The target is a DUF7673 domain-containing protein from Pseudomonadota: METTQLEALKRLWVIAQGTSGQCRRVAGFLLCLYNGQRFPFDMTEFRGLDSDIFKDCLQVLILDYNPKKEIHELLNLSSNDFEKLAIDWQIEAKNN

The starting antibody Fv, numbered sequentially along each chain, is: VH: EVQLVESGGGLIQPGGSLRLSCAASGLTLSDFGMHWVRQAPGKGLEWVSVLSESGKTSYADSVKGRFTISRNNSKNTLYLQMNSLRAEDTAIYYCARKYAQILDSWGQGTLVTVSS VL: DIQMTQSPSSVSASVGDRVTITCRASQGLGINLAWYQQKPGKAPQLLIYAASLLYSGVPPRFSGSGSGTDFTLTITSLQPEDFASYYCQQTYSGYALTFGGGTKVEIK

A model of the two together, with the target as the first chain:
Amino acid sequence: METTQLEALKRLWVIAQGTSGQCRRVAGFLLCLYNGQRFPFDMTEFRGLDSDIFKDCLQVLILDYNPKKEIHELLNLSSNDFEKLAIDWQIEAKNN
Amino acid sequence: EVQLVESGGGLIQPGGSLRLSCAASGLTLSDFGMHWVRQAPGKGLEWVSVLSESGKTSYADSVKGRFTISRNNSKNTLYLQMNSLRAEDTAIYYCARKYAQILDSWGQGTLVTVSS
Amino acid sequence: DIQMTQSPSSVSASVGDRVTITCRASQGLGINLAWYQQKPGKAPQLLIYAASLLYSGVPPRFSGSGSGTDFTLTITSLQPEDFASYYCQQTYSGYALTFGGGTKVEIK
């Protein structure tokens, strides 16, 4: 049985693989949790999310508040998968 | 409501050619990766080809060089051109939409039978 | 290509039985795995995505688990409408989507 927070993370990961403007916002959110220094997230982006997706973001924030694993490790993925997510959405990293 | 309707199947001799069509309603084909998946009688599902949102194509090794996937955006229709058909190409051919990395909408399939 | 090995190839079961189907990938998928149900003469229908999330309208007797290379589909109380074939599919690579060989669930 998986926790509510982990299920929310899985839903957001699937959404981030989509094609809409909401999908890009979710990708940005996940990238920020992955590496906030390189991928800052404008919190007002939440205003563009459907309420169910926003609630999932809140659940993932609860999960990541006391992290036992990195966000990509919770999905059993590597950092390369998140780097590809950034490339696919053309979300440029900061801090050369 | 998303609907995908395949047509163009039939009986063909080995070496022949056939073009399958997949007419879409309730979605714009160019917004999604579109796939062909086939199923030989009594067998499992076999992925055949994809046409991505950006127009990139890929094919299973078993059909590469013989099959061509394409679309006509004004008709909202996906195509599979099948050349140099072999008996092992006998299958029901499904078109399917990829949404968020999953195949969430499938057509009913069209039967292609290749026999001498 | 990512190879998907599904077992068993068939299972005979009675209504009310618990049925377990497994799927193994040749490389790590994370949670990128889907399960489909196919009834005779019908197109496949999505059951589970992201390894464990039920698709809309899927009854809760279906569940998925696993991540990485090993995945399981469980039907906790088999119903008459569940006699069908089941396929796993990797959703990690968006280009060469590969399926497991399938599992036919038959009435005992």
């Amino acid at each position: 049985m998986e926790t509510t927070q982990l299920e929310a993370l899985k839903r957001l990961w699937v959404i981030a693989q989509g094609t809409s403007g909401q999908c890009r916002r979710v990708a940005g959110f996940l990238l920020c949790l992955y590496n906030g220094q390189r991928f800052p997230f404008d919190m007002t982006e939440f205003r563009g999310l459907d309420s169910d997706i926003f609630k999932d973001c809140l659940q993932v924030l609860i999960l990541d508040y006391n992290p036992k694993k990195e966000i990509h490790e919770l999905l059993n993925l590597s950092s390369n998968d998140f780097e590809k997510l950034a490339i696919d959405w053309q979300i440029e990293a900061k801090n050369n | 409501e998303v609907q995908l309707v395949e047509s163009g199947g039939g009986l063909i001799q080995p070496g022949g050619s056939l073009r399958l069509s997949c007419a879409a309603s309730g979605l714009t084909l160019s917004d999604f990766g579109m796939h062909w998946v086939r199923q030989a009688p009594g067998k499992g599902l076999e992925w055949v080809s994809v046409l991505s949102e950006s127009g990139k194509t890929s094919y299973a090794d078993s059909v590469k060089g013989r099959f061509t996937i394409s679309r006509n955006n004004s008709k909202n229709t996906l195509y599979l051109q099948m050349n140099s058909l072999r008996a092992e190409d006998t299958a029901i051919y499904y078109c399917a939409r990829k949404y968020a990395q999953i195949l969430d909408s499938w057509g009913q399939g069209t039967l292609v039978t290749v026999s001498s | 290509d990512i190879q998907m090995t599904q077992s068993p190839s068939s299972v005979s079961a009675s209504v009310g039985d618990r049925v377990t189907i497994t799927c193994r990938a040749s490389q790590g998928l994370g949670i990128n795995l889907a399960w489909y149900q196919q009834k005779p003469g019908k197109a496949p229908q999505l059951l589970i995505y992201a390894a464990s999330l039920l698709y809309s309208g899927v009854p809760p007797r279906f569940s998925g688990s696993g991540s990485g290379t090993d995945f399981t589909l469980t039907i906790t109380s088999l119903q008459p409408e569940d006699f069908a074939s089941y396929y796993c599919q990797q959703t990690y690579s968006g280009y060469a989507l590969t399926f497991g060989g399938g599992t036919k669930v038959e009435i005992k």

No experiment stands behind the structures or binding outcomes here; all are computed predictions.

Could light-chain N32I and Y92H together boost binding to the target?

Prediction: No, they likely reduce it sharply. In the starting design, which is the template until a mutant beats it, light-chain N32 hydrogen-bonds to target W13, while Y92 rests against target L77 and D81 and hydrogen-bonds to D81. Isoleucine has no polar side-chain group, and histidine has a shorter reach than tyrosine. The mutant cannot be placed reliably, and either change could be responsible.

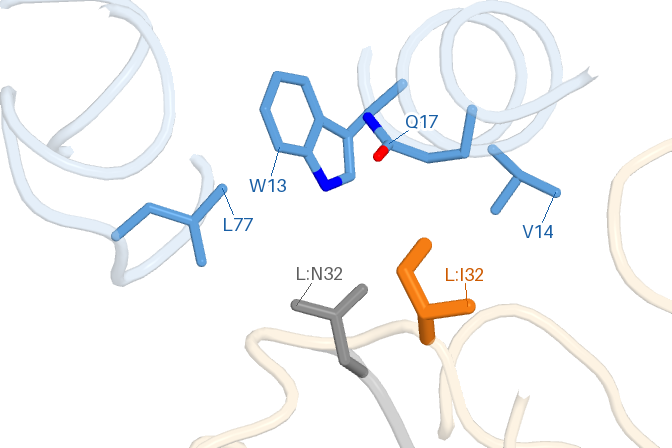
Light-chain N32I is shown with target W13, V14, Q17 and L77; close-ups color the old side chain gray, the new one orange and target residues blue. Dashes in these pictures mark polar contacts in a single prediction; the text goes by what most predictions agree on, which may be fewer bonds.

How would binding shift if the light chain took on Y49N and Y92F?

Prediction: It would likely weaken greatly. Asparagine removes the framework ring lying against target V14, and phenylalanine lacks the hydroxyl that can bond to target D81. Both losses plausibly matter, but the modelled complex is too uncertain to separate them.

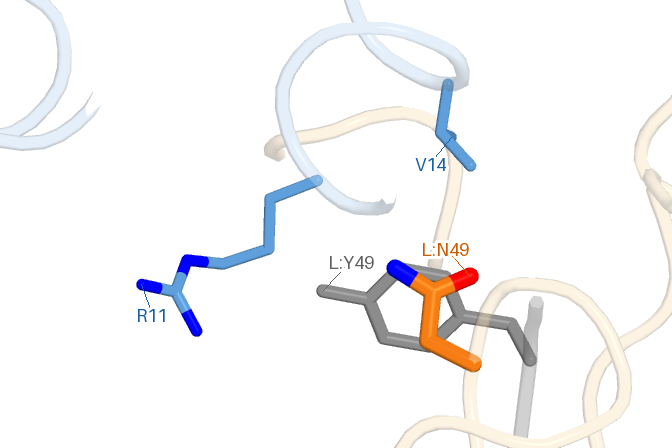
Light-chain Y49N is shown with target R11 and V14.

Hypothetically, would light-chain L29G and S52T make this binder worse or better?

Prediction: Much worse. Light-chain L29 only grazes target L77, though glycine there might loosen CDR-L1. Light-chain S52 hydrogen-bonds to target E2 and K10; threonine keeps the hydroxyl but adds a methyl that may crowd it. No dependable binding arrangement emerges to check either idea.

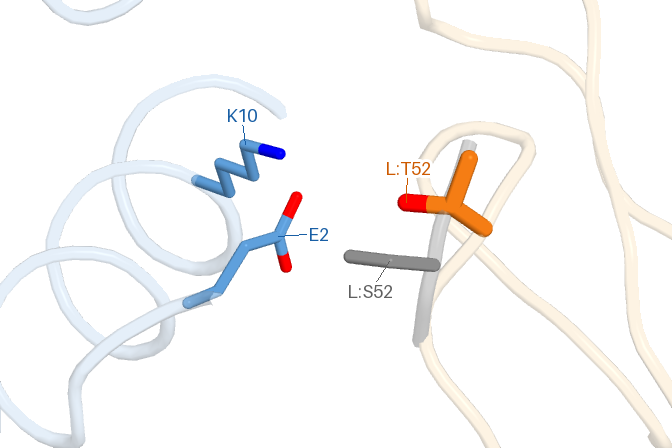
Light-chain S52T is shown with target E2 and K10.

Rate light-chain L29Y with G30Q: helps, hurts, or neutral?

Prediction: Hurts badly. Both original residues skim the target, L29 at target L77 and G30 along target L75, N76 and L77. The mutant finds no convincing fit, perhaps because the loop lies too close to take the added bulk.

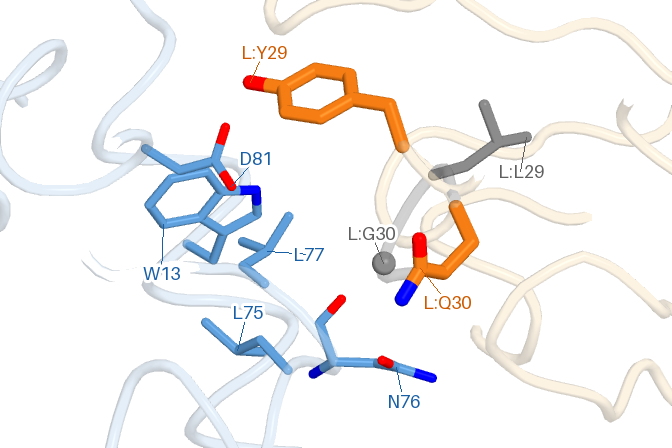
Light-chain G30Q and L29Y, laid onto the template's pose, are shown with target W13, L75, N76, L77 and D81.

Could light-chain N32V and Y49F strengthen binding?

Prediction: No, they likely reduce it a great deal. Light-chain V32 meets target V14 and Q17 instead of bonding to W13, and F49 moves from target V14 to R11. The binder shifts, bringing heavy-chain Q101 against target V14 and light-chain Y95 against target T19. Meanwhile, light-chain I31 loses its packing and backbone hydrogen bond with target L75, and light-chain S67 its bond to target N76. The new packing apparently cannot replace those bonds.

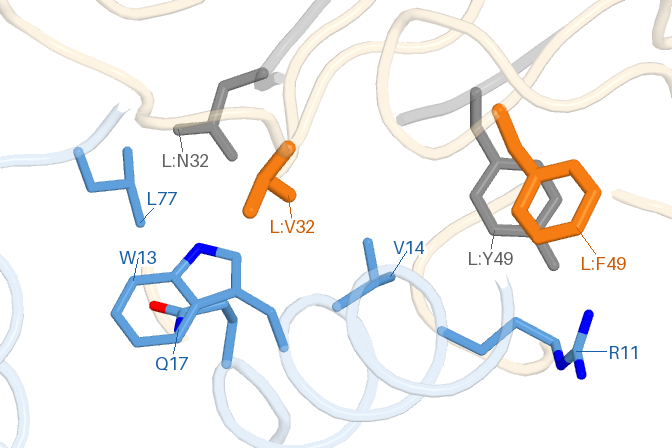
Light-chain N32V and Y49F are shown with target R11, W13, V14, Q17 and L77.

What would happen to binding if the light chain took on G94K?

Prediction: It would probably strengthen. The CDR-L3 glycine has no lasting contact, whereas lysine reaches target D88 and forms a salt bridge, which seems to outweigh the like charge of nearby target K84. Heavy-chain E53 also comes to rest on target T19. This mutant becomes the template.

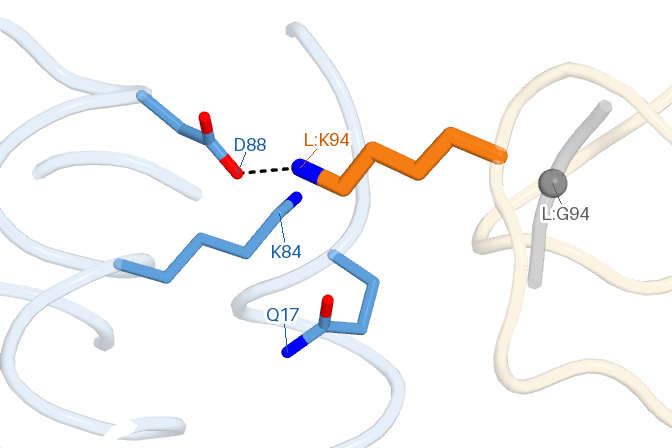
Light-chain G94K is shown with target Q17, K84 and D88.

Would heavy-chain Q101N with light-chain S93N make the binder worse or better?

Prediction: Better. The shorter amide at heavy-chain 101 still lies against target Q17, and light-chain 93 has no stable contact before or after. Light-chain K94 loses both its bridge to target D88 and its closeness to target K84. The contacts do not clearly explain the gain, and both mutations join the template.

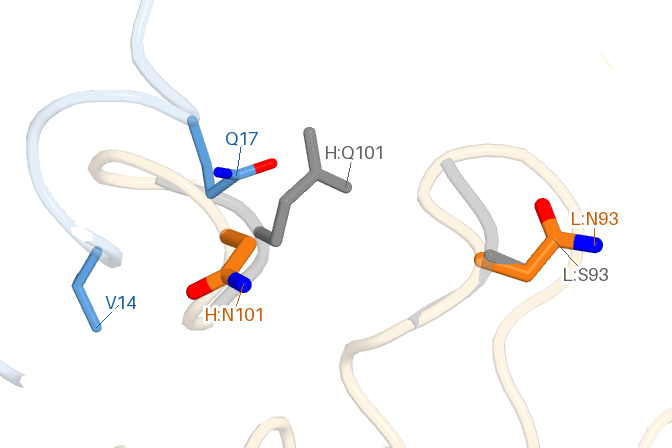
Heavy-chain Q101N and light-chain S93N are shown with target V14 and Q17.

Rate light-chain G30V with A50D: helps, hurts, or neutral?

Prediction: Hurts greatly. Valine adds a branched side chain where glycine skirts target L75 through L77. Aspartate puts a charge where alanine brushes target K10 and V14, and burial beside V14 may cost more than attraction to K10 returns. The mutant's placement is too doubtful to tell.

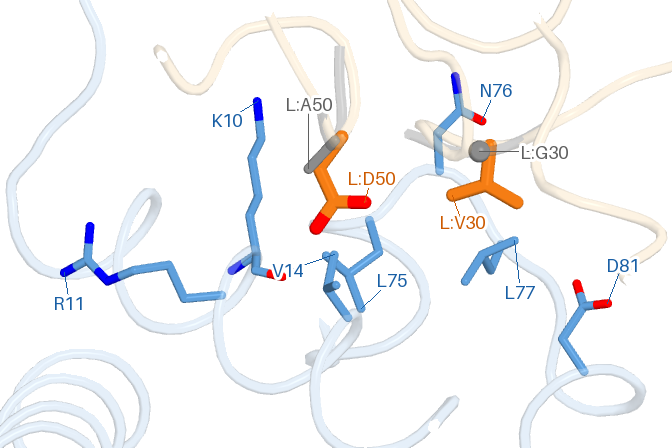
Light-chain A50D and G30V, laid onto the template's pose, are shown with target K10, R11, V14, L75, N76, L77 and D81.

Could light-chain N32S boost binding?

Prediction: No, it likely reduces it sharply. Serine is polar but appears too short to keep the hydrogen bond to target W13, which it now only brushes. Heavy-chain A100 also leaves target V14, and light-chain I31 loses its backbone bond to target L75. With isoleucine and valine also in losing mutants, asparagine's length and amide both seem to matter.

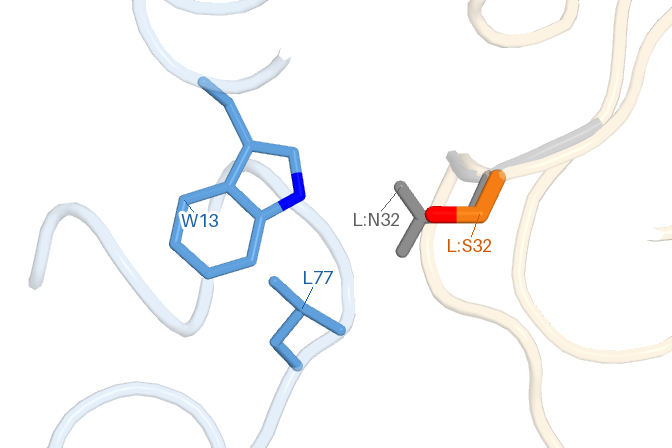
Light-chain N32S is shown with target W13 and L77.

How would binding shift with light-chain G30S?

Prediction: It would likely weaken greatly. Serine gains a hydrogen bond to target W13, but the binder moves. Heavy-chain E53 meets target S20, heavy-chain Y99 bonds to target D50, and heavy-chain A100 slides from target V14 to I15. Light-chain I31 loses its hold on target L75. Together with the glutamine and valine mutants, this suggests that the original fit needs glycine's small size or backbone freedom.

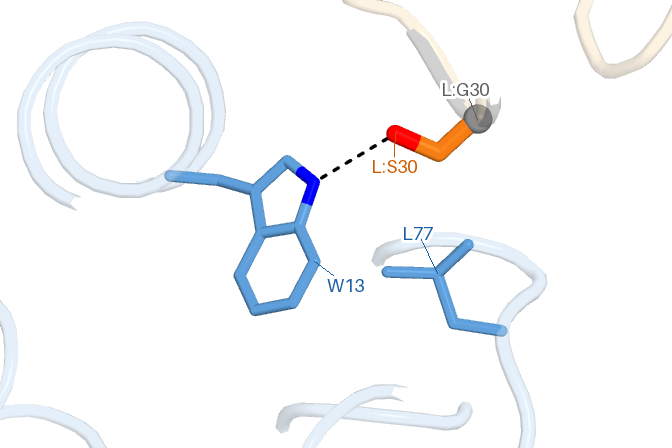
Light-chain G30S is shown with target W13 and L77, with the template laid onto the mutant's pose.

Hypothetically, would light-chain S52H leave the binder worse or better?

Prediction: Far worse. Histidine can form hydrogen bonds, but its ring probably cannot fit where serine's small hydroxyl bonds to target E2 and K10. The mutant has no reliable position on the target. A tight site would also fit the earlier threonine result.

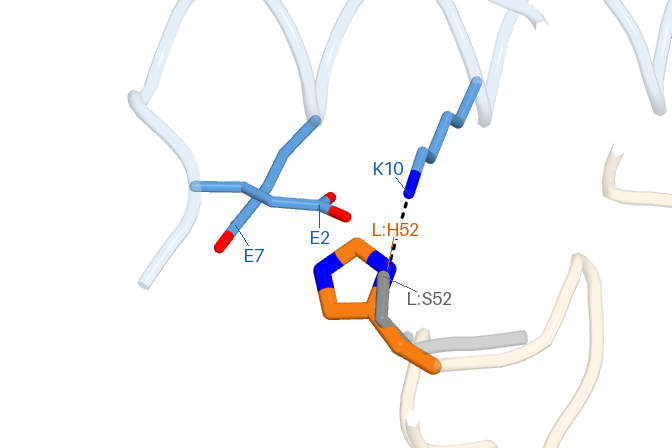
Light-chain S52H is shown with target E2, E7 and K10.

Rate heavy-chain N101D with light-chain L29R: helps, hurts, or neutral?

Prediction: Hurts badly. The neutral amide against target Q17 becomes an acid, and the leucine near target L77 becomes a long, positive side chain. Either charge could be poorly accommodated, but no trustworthy complex emerges to show which.

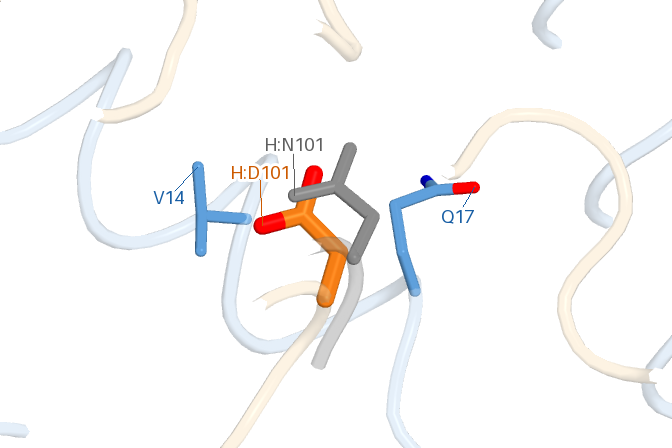
Heavy-chain N101D is shown with target V14 and Q17.

Could heavy-chain A100I improve binding?

Prediction: No, it likely reduces it substantially. Isoleucine in CDR-H3 contacts target I15 instead of V14, and the binder shifts. Heavy-chain E53 meets target S20, heavy-chain Y99 bonds to target D50, and heavy-chain N101 bonds to the backbone of target V14. Light-chain I31 and N32, however, release target L75 and W13. Branching next to the backbone may be what dislodges the binder.

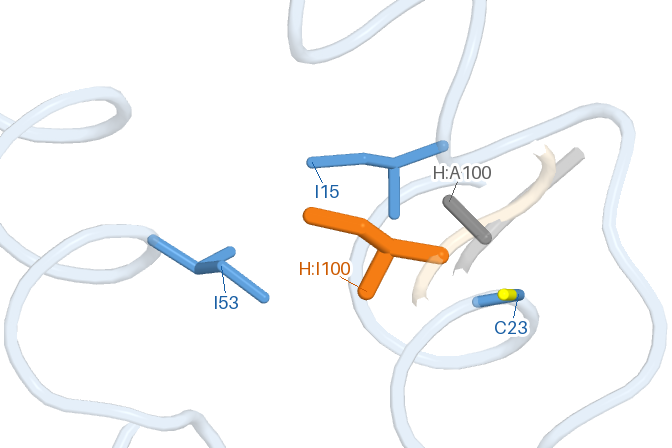
Heavy-chain A100I is shown with target I15, C23 and I53, with the template laid onto the mutant's pose.

How would binding shift if the heavy chain took on G33P and A100Y?

Prediction: It would probably strengthen. Heavy-chain Y100 keeps target V14 and extends to I15 and C23, a nonpolar patch suited to a flat ring. Proline rests on target T19, where glycine had no regular contact, and may stiffen CDR-H1. Heavy-chain D31 gains a backbone hydrogen bond with T19 as heavy-chain E53 loses its own bond there, and light-chain K94 regains its bridge to target D88. The credit cannot be divided, and both mutations enter the template.

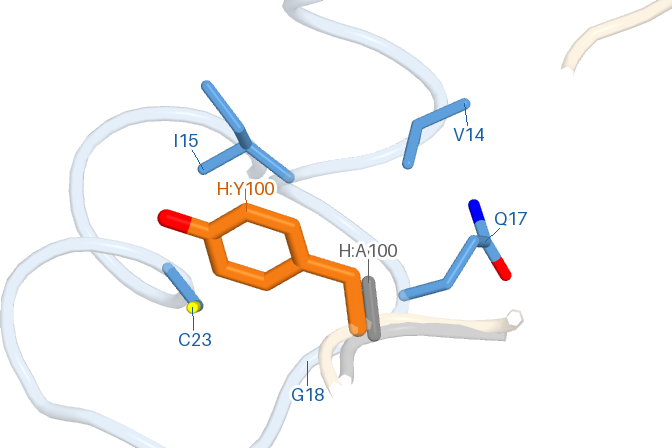
Heavy-chain A100Y is shown with target V14, I15, Q17, G18 and C23.

Would light-chain Y92M make this binder worse or better?

Prediction: Worse. Tyrosine both lies against target D81 and hydrogen-bonds to it, while methionine makes only glancing contact. The acid seems to favor a hydroxyl held out on a long, rigid ring, which the earlier histidine and phenylalanine also lack.

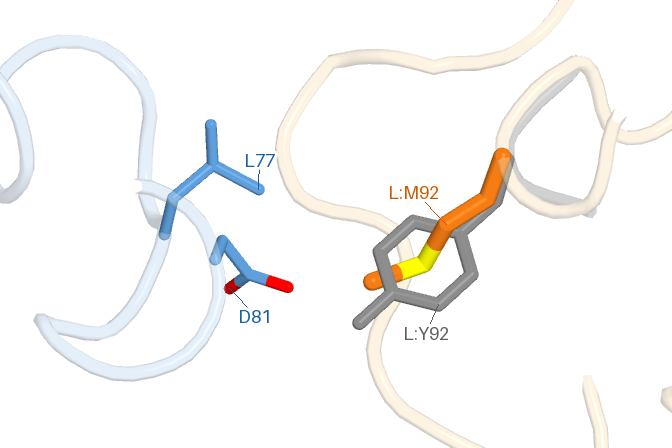
Light-chain Y92M is shown with target L77 and D81.

Rate heavy-chain Y100V with light-chain A50N: helps, hurts, or neutral?

Prediction: Hurts greatly. Valine branches like isoleucine and is probably too short to span target V14, I15 and C23. Asparagine adds polar bulk where alanine grazes target K10 and V14. The mutant settles into no credible arrangement, and either mutation may be the cause.

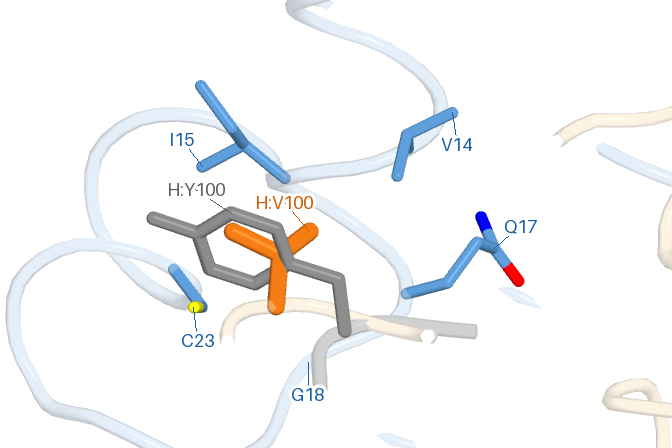
Heavy-chain Y100V is shown with target V14, I15, Q17, G18 and C23.

Could heavy-chain E53I and light-chain I31P boost binding?

Prediction: No, they likely reduce it. Heavy-chain I53 touches target T19 just as glutamate does. Light-chain P31 keeps target K10 and L75 and adds L77, but loses W13 and the backbone bond to L75; proline has no backbone NH to donate. Light-chain S67 also stops packing against target N76. These losses point toward the proline, though it is not tested alone.

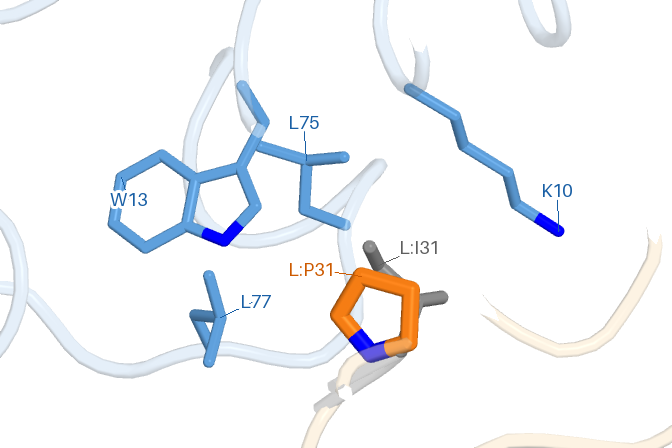
Light-chain I31P is shown with target K10, W13, L75 and L77.

How would binding shift with heavy-chain Y100A and light-chain K94N?

Prediction: It would likely weaken greatly. Alanine gives up target I15 and C23 and scarcely reaches V14. Asparagine cannot form the salt bridge to target D88 and merely brushes target Q17. Both losses probably contribute, so the template stays.

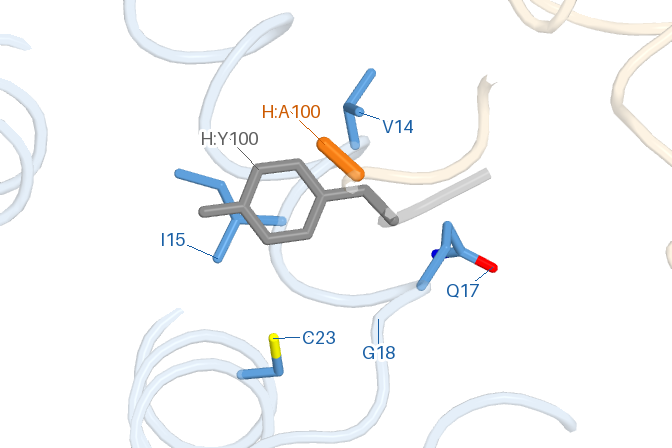
Heavy-chain Y100A is shown with target V14, I15, Q17, G18 and C23.

The best design carries heavy-chain G33P, A100Y and Q101N with light-chain S93N and G94K. It has a confidently modelled interface and is predicted to bind far better than the start: VH: EVQLVESGGGLIQPGGSLRLSCAASGLTLSDFPMHWVRQAPGKGLEWVSVLSESGKTSYADSVKGRFTISRNNSKNTLYLQMNSLRAEDTAIYYCARKYYNILDSWGQGTLVTVSS VL: DIQMTQSPSSVSASVGDRVTITCRASQGLGINLAWYQQKPGKAPQLLIYAASLLYSGVPPRFSGSGSGTDFTLTITSLQPEDFASYYCQQTYNKYALTFGGGTKVEIK

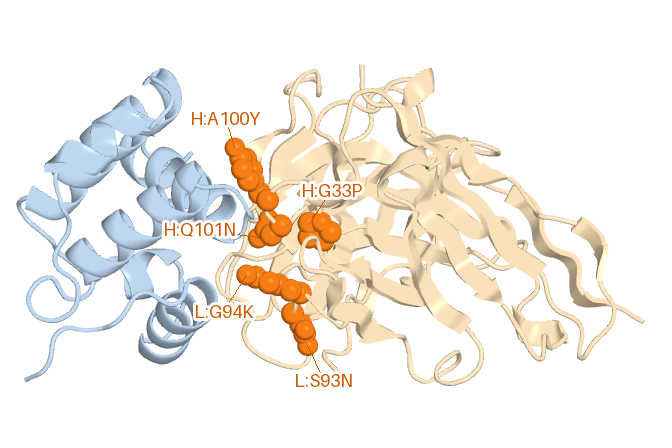
The whole final complex is shown with the target pale blue, the binder pale orange and side chains that differ from the start as orange spheres.

The predictions favor keeping the original light-chain contacts: glycine at 30, isoleucine at 31 against target K10, W13 and L75 with its backbone bond to L75, and an amide at 32 for target W13. They also favor a small hydroxyl at light-chain 52 for target E2 and K10, and tyrosine at 92 for target D81. Light-chain Y49 on target V14, L53 on target E7, R11 and K10, and S67 on target N76 complete this surface. Light-chain L29, Y49 and A50 change only in paired mutants, so the case for keeping them is less direct.

The predicted gains lie around that core. Lysine at light-chain 94 can reach target D88. With less certainty about individual credit, the models favor an aromatic ring at heavy-chain 100 across target V14, I15 and C23, a short neutral amide at 101 against target Q17, and proline at 33, which joins heavy-chain D31 and E53 around target T19.

The predictions argue against added bulk at light-chain 30 and 52, branched aliphatic side chains at heavy-chain 100, and new contacts bought at the cost of the hydrogen bonds to target W13 and L75.